# Side-chain swaps in a nanobody against TusB

Target, protein TusB: MSTLHIFSKPLAYYDSTQLENIIKDTDKVLLVGDACYAAKQYMQLNDSLLLLLEDAHARAIKLSLGQTLINYDEFVALTLSTNQSITW

Starting nanobody, numbered sequentially along the chain: AVQLQASGGGFVQPGGSLRLSCAASGFTFSVNHFGWFRQAPGKEREFVSYISFIGGSTYYADSVKGRFTISRDNSKNTVYLQMNSLRAEDTATYYCAKIFYFSPSTGNPTEIYWGQGTQVTVSS

This is the structural model for those sequences.
């Protein structure tokens, strides 16, 4: 199984080289809060991204094909289905 | 290039069965929701079925419940629609789609990327 990586800040806050080494192809990436504004930049780390519905809609995020919205109940289900979660 | 290609349509008698397939390419299949829609001549596209990537949750339009089954195979990047007990009113072009979000409380898909369709004709 895989790791769920949860980001709440713009990608520039983090060392993207370090993230590329840590995030595996089998992992999932979820953007919450202000990280949603950087969705295009986060595509560099993973060609399929998850965004929390309420946070993306509140910020009027324009979605691209590599992105999927999940609601809070789905977020809980995802954390239960992955081996671990890391909040960055 | 992102592609969703539906196939498996054809001519079938009432009461018969067909299995539609939707091959997806150009994006990571396993983290995407999918659905099937259909459009009969002179009518608007209507929702048929939905499958989530999370837990395999499924939803069906009332007109197809108990007769149609949606499924997915992440190892083949393919979504399926098994259609049983077909009726003349099921005659339509069937489209598979990526669904960015589906609301379980309203039964409504939002923000849809359409694939190419396949024709299903049910006639005696």
């Amino acid at each position: 199984m895989s790791t769920l990586h949860i980001f709440s800040k713009p990608l520039a806050y983090y060392d993207s080289t370090q993230l590329e080494n840590i995030i595996k192809d089998t992992d999932k990436v979820l953007l919450v809060g202000d990280a949603c504004y950087a969705a295009k930049q986060y595509m560099q780390l993973n060609d399929s991204l998850l965004l929390l519905l309420e946070d993306a809609h509140a910020r009027a995020i324009k979605l691209s094909l590599g992105q999927t919205l999940i609601n809070y109940d789905e977020f809980v289900a995802l954390t239960l289905s992955t081996n671990q979660s890391i909040t960055w | 290039a992102v592609q969703l290609q539906a196939s498996g349509g054809g001519f079938v008698q009432p009461g018969g069965s067909l299995r539609l397939s939707c091959a997806a390419s150009g994006f990571t299949f396993s983290v995407n929701h999918f659905g099937w829609f259909r459009q009969a001549p002179g009518k608007e596209r209507e929702f048929v079925s939905y499958i989530s990537f999370i837990g395999g949750s499924t939803y069906y339009a009332d007109s197809v419940k108990g007769r149609f089954t949606i499924s997915r195979d992440n190892s083949k990047n393919t979504v399926y629609l098994q259609m049983n007990s077909l009726r003349a009113e099921d005659t339509a072009t069937y489209y598979c789609a990526k669904i960015f979000y589906f609301s379980p409380s309203t039964g409504n898909p939002t923000e849809i990327y359409w694939g190419q369709g396949t024709q299903v004709t049910v006639s005696s």

All structures and binding effects described here were computed predictions, not measurements.

## Round 1: Tyr101 to Arg

Swapping the nanobody's Tyr101 to Arg made predicted affinity fall sharply, so the starting design remained the incumbent. In CDR3, the tyrosine had rested against the target's Leu53, Leu69 and Asn71 and hydrogen-bonded to Asn71. The variant could not be placed reliably, but a charged side chain plausibly suited this leucine-lined patch poorly.

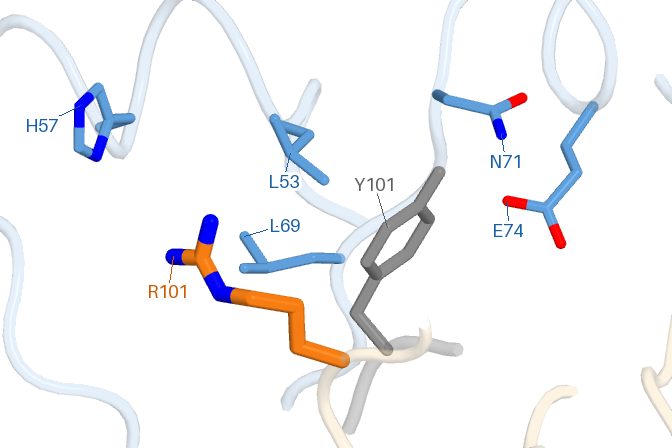
Tyr101 to Arg, with the old side chain gray, the new one orange and target residues, including Leu53, Leu69 and Asn71, blue. The close-ups each come from a single predicted structure, whose polar contacts are dashed; only those that persist from model to model count as bonds in the text.

## Round 2: Thr28 to Ser

Thr28 to Ser in CDR1 was predicted to be tolerated, without displacing the incumbent. Threonine had hydrogen-bonded to the target's Asp47 and Ser48, whereas serine only grazed Ser48, suggesting that those bonds contributed little.

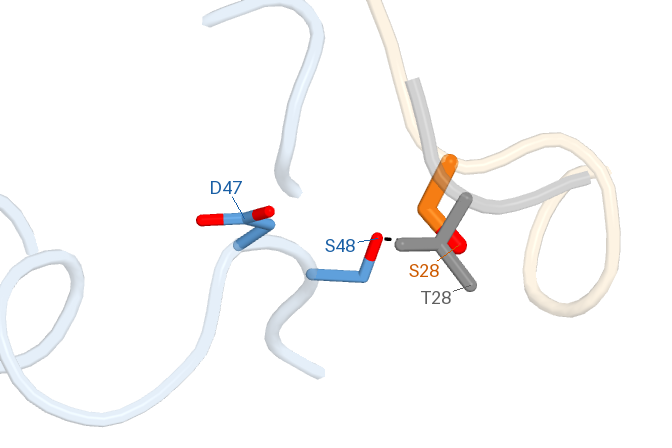
Thr28 to Ser beside target Asp47 and Ser48.

## Round 3: Phe53 to Tyr

With Phe53 to Tyr in CDR2, the nanobody was predicted to bind worse, and the swap was dropped. Phenylalanine had lain against the target's Leu50 and Ile70. No dependable binding geometry emerged for tyrosine, whose hydroxyl may have been costly to bury on this nonpolar surface.

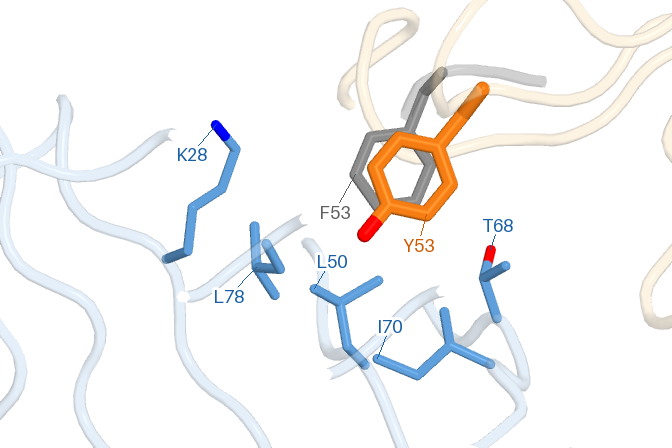
Phe53 to Tyr near target Leu50, Ile70 and Leu78.

## Round 4: Thr110 to Glu

Thr110 to Glu in CDR3 raised predicted affinity and was carried forward. Threonine had made no persistent contact, while glutamate just reached the target's His57. An acid can pair favorably with histidine, but so marginal a contact did not establish the cause.

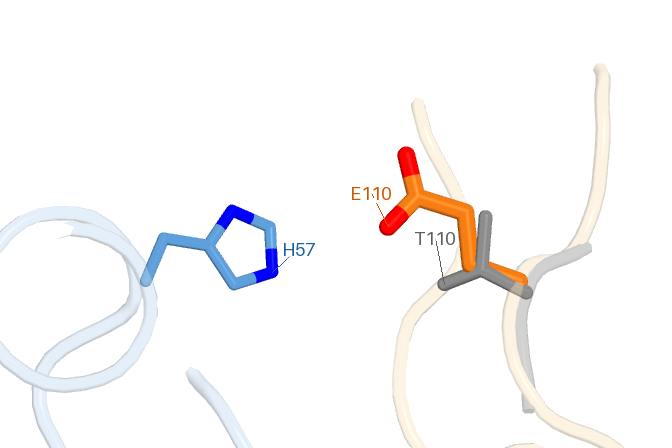
Thr110 to Glu with target His57.

## Round 5: Phe100 to Tyr and Tyr101 to Leu

Together, Phe100 to Tyr and Tyr101 to Leu were predicted to be severely damaging, and neither was kept. Phe100 had covered the target's Leu63, Ser64, Leu65 and Gln67, with a backbone hydrogen bond to Leu69. The new complex was too uncertain to interpret. Leucine lacked the ring and hydroxyl of Tyr101, a possible cost, but the swaps' effects could not be separated.

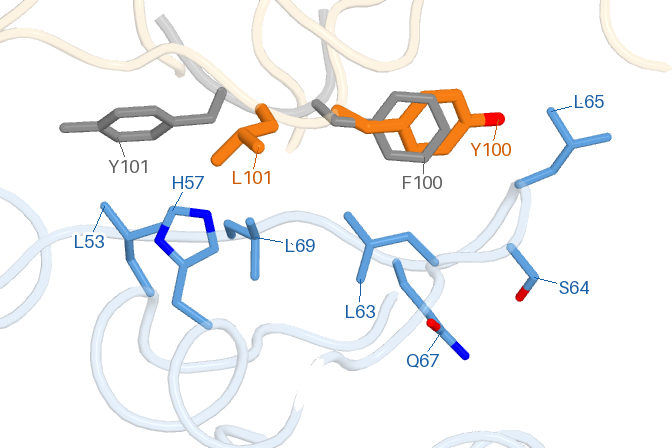
Phe100 to Tyr and Tyr101 to Leu among target Leu53, Leu63, Leu65 and Leu69.

## Round 6: Val31 to Asn and Tyr113 to Trp

The variant combining Val31 to Asn and Tyr113 to Trp was predicted to bind better and became the incumbent. In CDR1, asparagine turned valine's packing against the target's Lys28 into a hydrogen bond, retaining the contacts with Ser48 and Thr68. In CDR3, tryptophan leaned on target Leu65 as tyrosine had, and the nanobody's Lys98 gained a hydrogen bond to that leucine's backbone. Either swap, or both, could have been responsible.

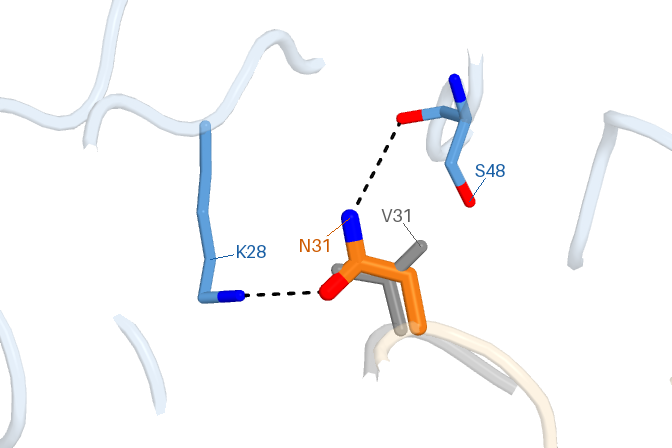
Val31 to Asn beside target Lys28 and Ser48.

## Round 7: Ile99 to Leu

After Ile99 to Leu in CDR3, predicted affinity rose, and the swap was retained. Neither residue touched the target consistently. Elsewhere, the nanobody's Ser30 and Tyr50 gained hydrogen bonds to target Lys28 and Glu74, respectively, and its Asn31 met target Leu50, although the new Lys98 bond disappeared. The benefit was probably indirect, perhaps because moving the side chain's branch point let the loops settle differently.

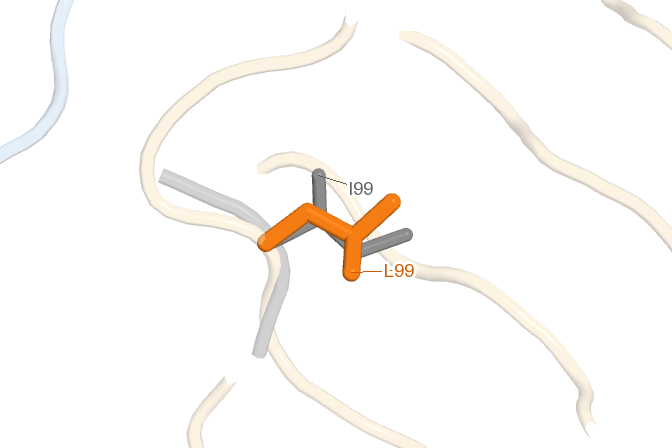
Ile99 to Leu, with no target residue near enough to show.

## Round 8: Phe53 to Met

Phe53 to Met lowered predicted affinity and was discarded. Methionine still met the target's Leu50 and Ile70 but lacked the ring's contact with Glu74. The nanobody's Tyr50 and Ser52 also lost their hydrogen bonds to Glu74, and its Ile54 left target Leu78. A rigid, nonpolar ring may have seated CDR2 better than a flexible chain.

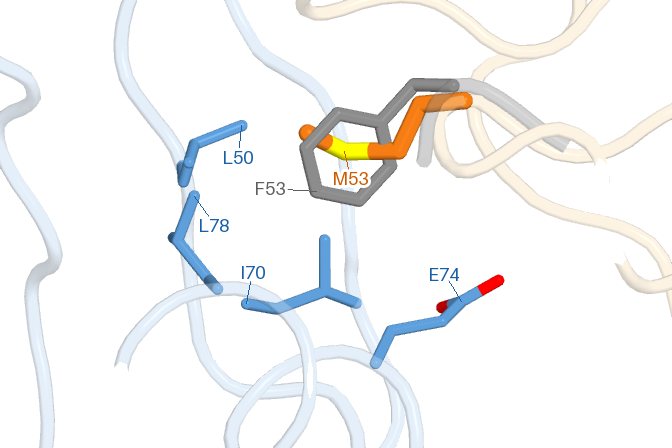
Phe53 to Met with target Leu50, Ile70, Glu74 and Leu78.

## Round 9: Phe100 to His

Phe100 to His was predicted to be damaging, so the incumbent stood. Histidine kept the backbone bond to target Leu69 and added hydrogen bonds to the backbones of Ser64 and Gln67, but gave up packing against Leu65 and Gln67. The nanobody's Ser52 and Ile54 also lost contact with target Glu74. The added polar bonds apparently failed to offset these losses.

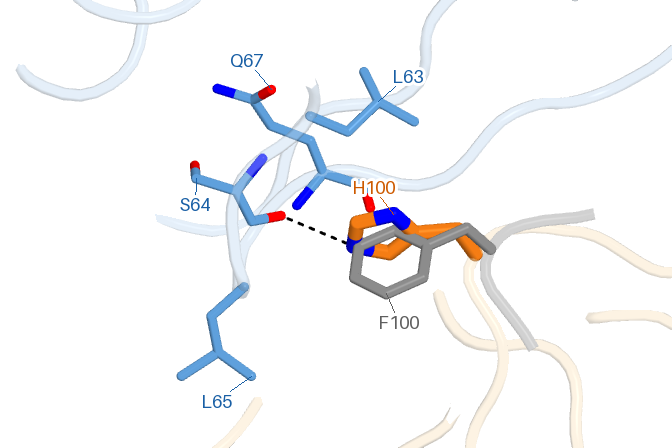
Phe100 to His beside target Leu63, Ser64, Leu65 and Gln67.

## Round 10: Glu110 to Tyr

Glu110 to Tyr left predicted affinity about the same, and glutamate stayed. In the incumbent it hydrogen-bonded to the target's His57, whereas tyrosine found no lasting partner. That bond therefore seemed dispensable, leaving the earlier advantage over threonine unexplained by contacts.

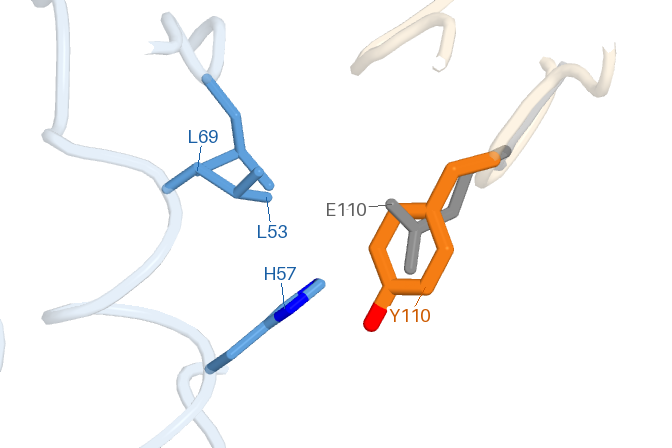
Glu110 to Tyr near target Leu53, His57 and Leu69.

## Round 11: Ser52 to Ile

Ser52 to Ile in CDR2 caused a large fall in predicted affinity and was rejected. Serine had hydrogen-bonded to the target's Glu74, while isoleucine made no stable contact. Contacts shifted in CDR1 too, where Ser30 and Asn31 lost hydrogen bonds to target Lys28 and Ser48. A bulky, branched group in place of a small polar one may have disturbed the wider fit.

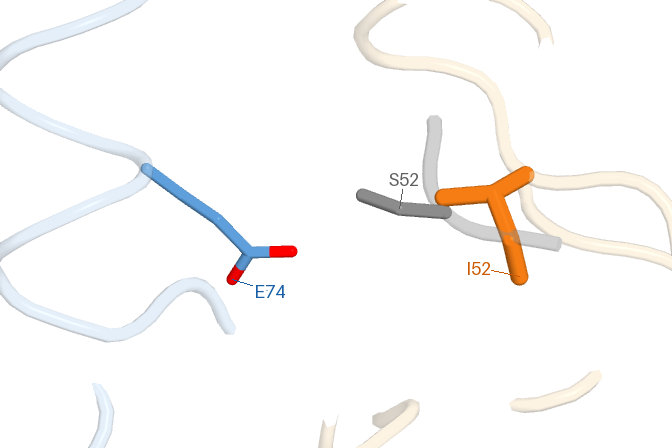
Ser52 to Ile with target Glu74.

## Round 12: Phe100 to Gly

Phe100 to Gly was predicted to be advantageous and entered the incumbent. The ring's contacts vanished, but the backbone bond to target Leu69 survived. The nanobody's Glu111 and Trp113 now reached target Leu63, and its Lys98 regained the bond to the backbone of target Leu65. Removing the side chain plausibly let these neighbors close in, an opportunity that histidine would not have offered to the same degree.

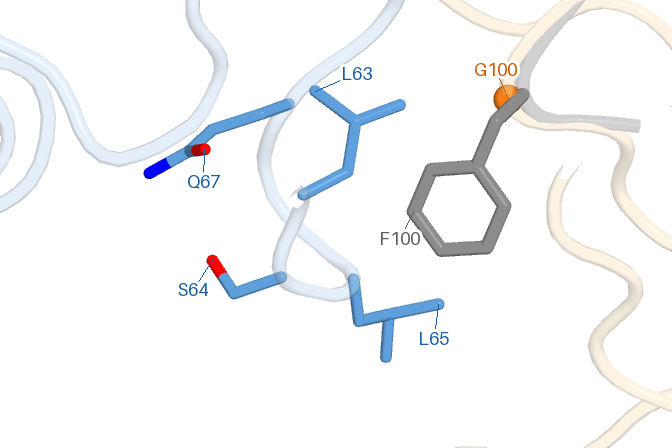
Phe100 to Gly beside target Leu63, Ser64, Leu65 and Gln67.

## Round 13: Ser52 to Asp and Tyr101 to Arg

Carrying Ser52 to Asp and Tyr101 to Arg, the nanobody was predicted to bind far worse, and both swaps were dropped. Aspartate put a negative charge beside the target's Glu74, where serine had hydrogen-bonded. Arginine still lay against target Leu53 and Leu69 but no longer engaged Asn71. Charge repulsion probably hurt, although the arginine swap alone had been very damaging in the round 1 prediction.

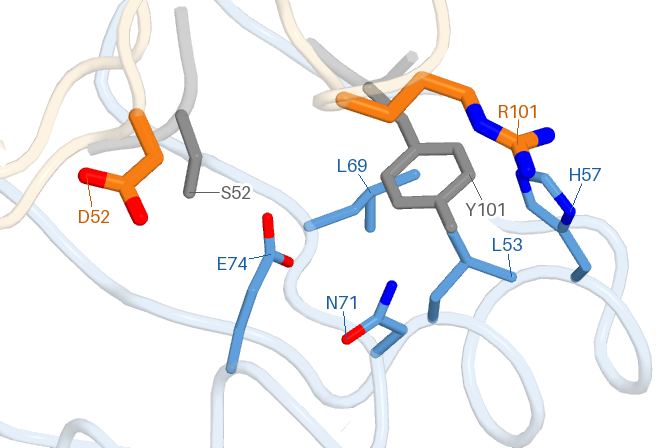
Ser52 to Asp and Tyr101 to Arg with target Leu53, Leu69, Asn71 and Glu74.

## Round 14: Thr28 to Asn

Thr28 to Asn made no appreciable difference to predicted affinity and was not adopted. Both side chains rested against the target's Ser48, and the nanobody's Phe53 lost contact with target Leu78 at no evident cost. As with serine, position 28 appeared to accept another small polar residue.

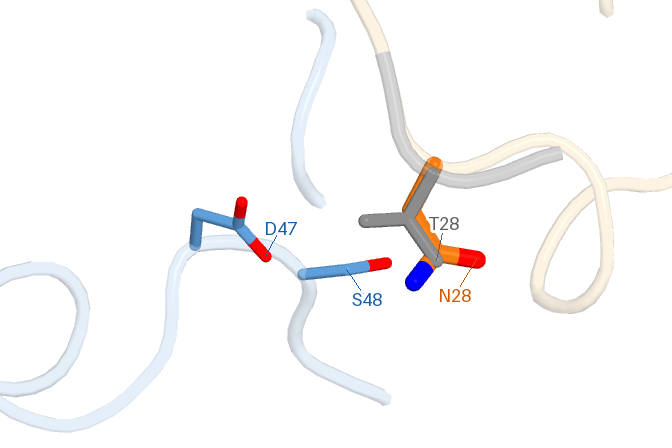
Thr28 to Asn beside target Asp47 and Ser48.

## Round 15: Asn31 to Leu

With Asn31 to Leu, predicted affinity fell steeply, so asparagine stayed. Leucine kept the backbone bond to the target's Thr68 but merely pressed against Lys28 and Ser48, to which asparagine had hydrogen-bonded. The nanobody's Ser52 and Phe53 also lost contact with target Glu74. This polar patch seemed to prefer an amide to a hydrocarbon of similar size.

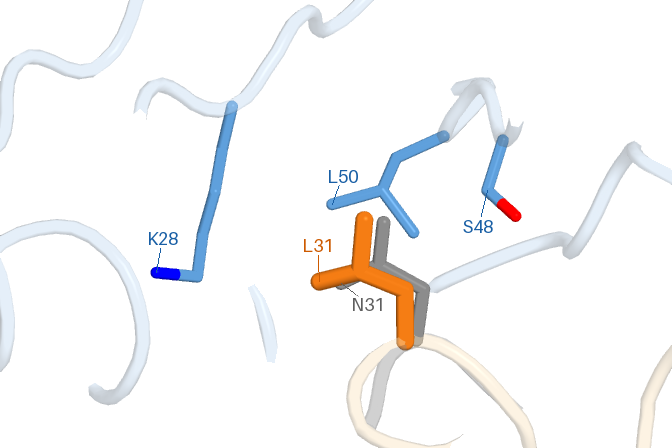
Asn31 to Leu with target Lys28, Ser48 and Leu50.

## Round 16: Tyr50 to His

Tyr50 to His in CDR2 was predicted to be neutral, leaving the incumbent in place. Tyrosine had hydrogen-bonded to the target's Glu74, whereas the shorter histidine made no sustained contact. The bond may have been redundant while the nanobody's Ser52 engaged the same acid.

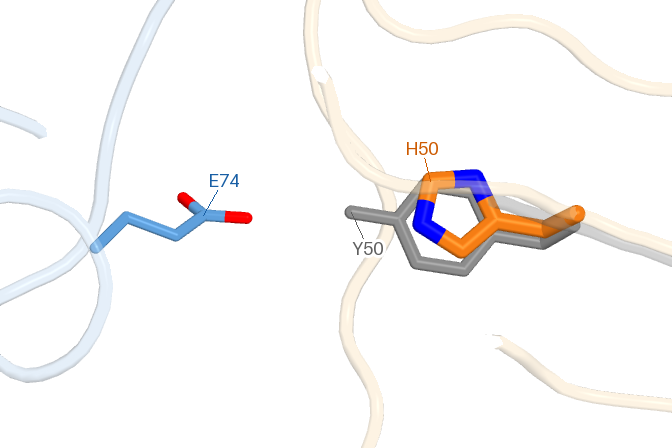
Tyr50 to His near target Glu74.

## Round 17: Phe53 to Trp and Gly100 to Leu

Pairing Phe53 to Trp with Gly100 to Leu was predicted to be highly damaging, and the incumbent was kept. Tryptophan retained contact with the target's Leu50, Ile70 and Leu78 but not Glu74, which also parted from the nanobody's Tyr50, Ser52 and Ile54. Leucine preserved the backbone bond and added packing against target Leu63, Thr68 and Leu69. Extra bulk at either position could have displaced CDR2.

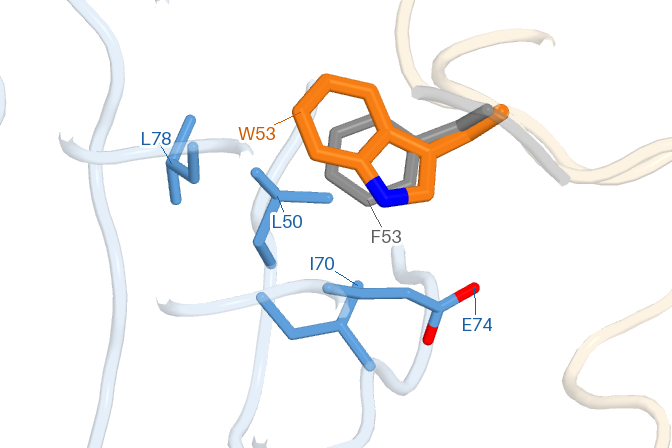
Phe53 to Trp with target Leu50, Ile70, Glu74 and Leu78.

## The resulting design

The best design combined Val31 to Asn, Ile99 to Leu, Phe100 to Gly, Thr110 to Glu and Tyr113 to Trp. It was predicted to bind far better than the start, with a confidently modelled interface.

Final sequence: AVQLQASGGGFVQPGGSLRLSCAASGFTFSNNHFGWFRQAPGKEREFVSYISFIGGSTYYADSVKGRFTISRDNSKNTVYLQMNSLRAEDTATYYCAKLGYFSPSTGNPEEIWWGQGTQVTVSS

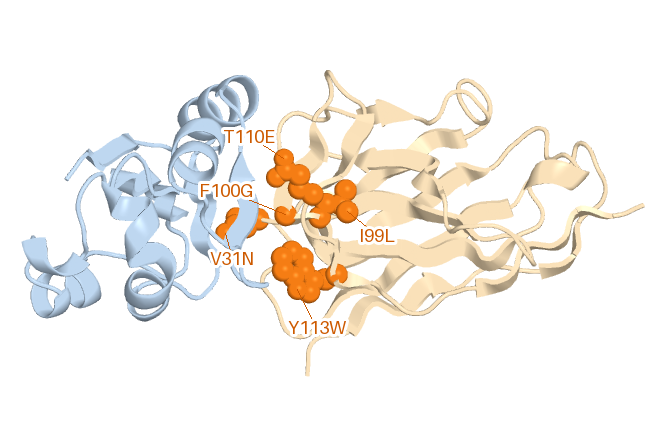
The final complex, with TusB pale blue, the nanobody pale orange and side chains that differ from the start as orange spheres.

## What the predictions favored against TusB

In CDR3, the predictions favored Tyr101 against the target's Leu53, Leu69 and Asn71, and glycine at position 100, bonded through its backbone to target Leu69. The nanobody's Lys98 and Trp113 engaged target Leu65, though neither was tested alone, while its Leu99 appeared to help indirectly.

In CDR1, they favored a hydrogen-bonding Asn31 facing target Lys28 and Ser48. In CDR2, they favored a small, neutral, polar Ser52 beside target Glu74, and the nonpolar ring of Phe53 against target Leu50 and Ile70. Nanobody positions 28 and 50 tolerated the alternatives tried, and position 110 did about as well with tyrosine as with glutamate.

The predictions argued against leucine at nanobody position 31, bulk and probably negative charge at 52, tyrosine or methionine at 53, histidine at 100 and arginine at 101.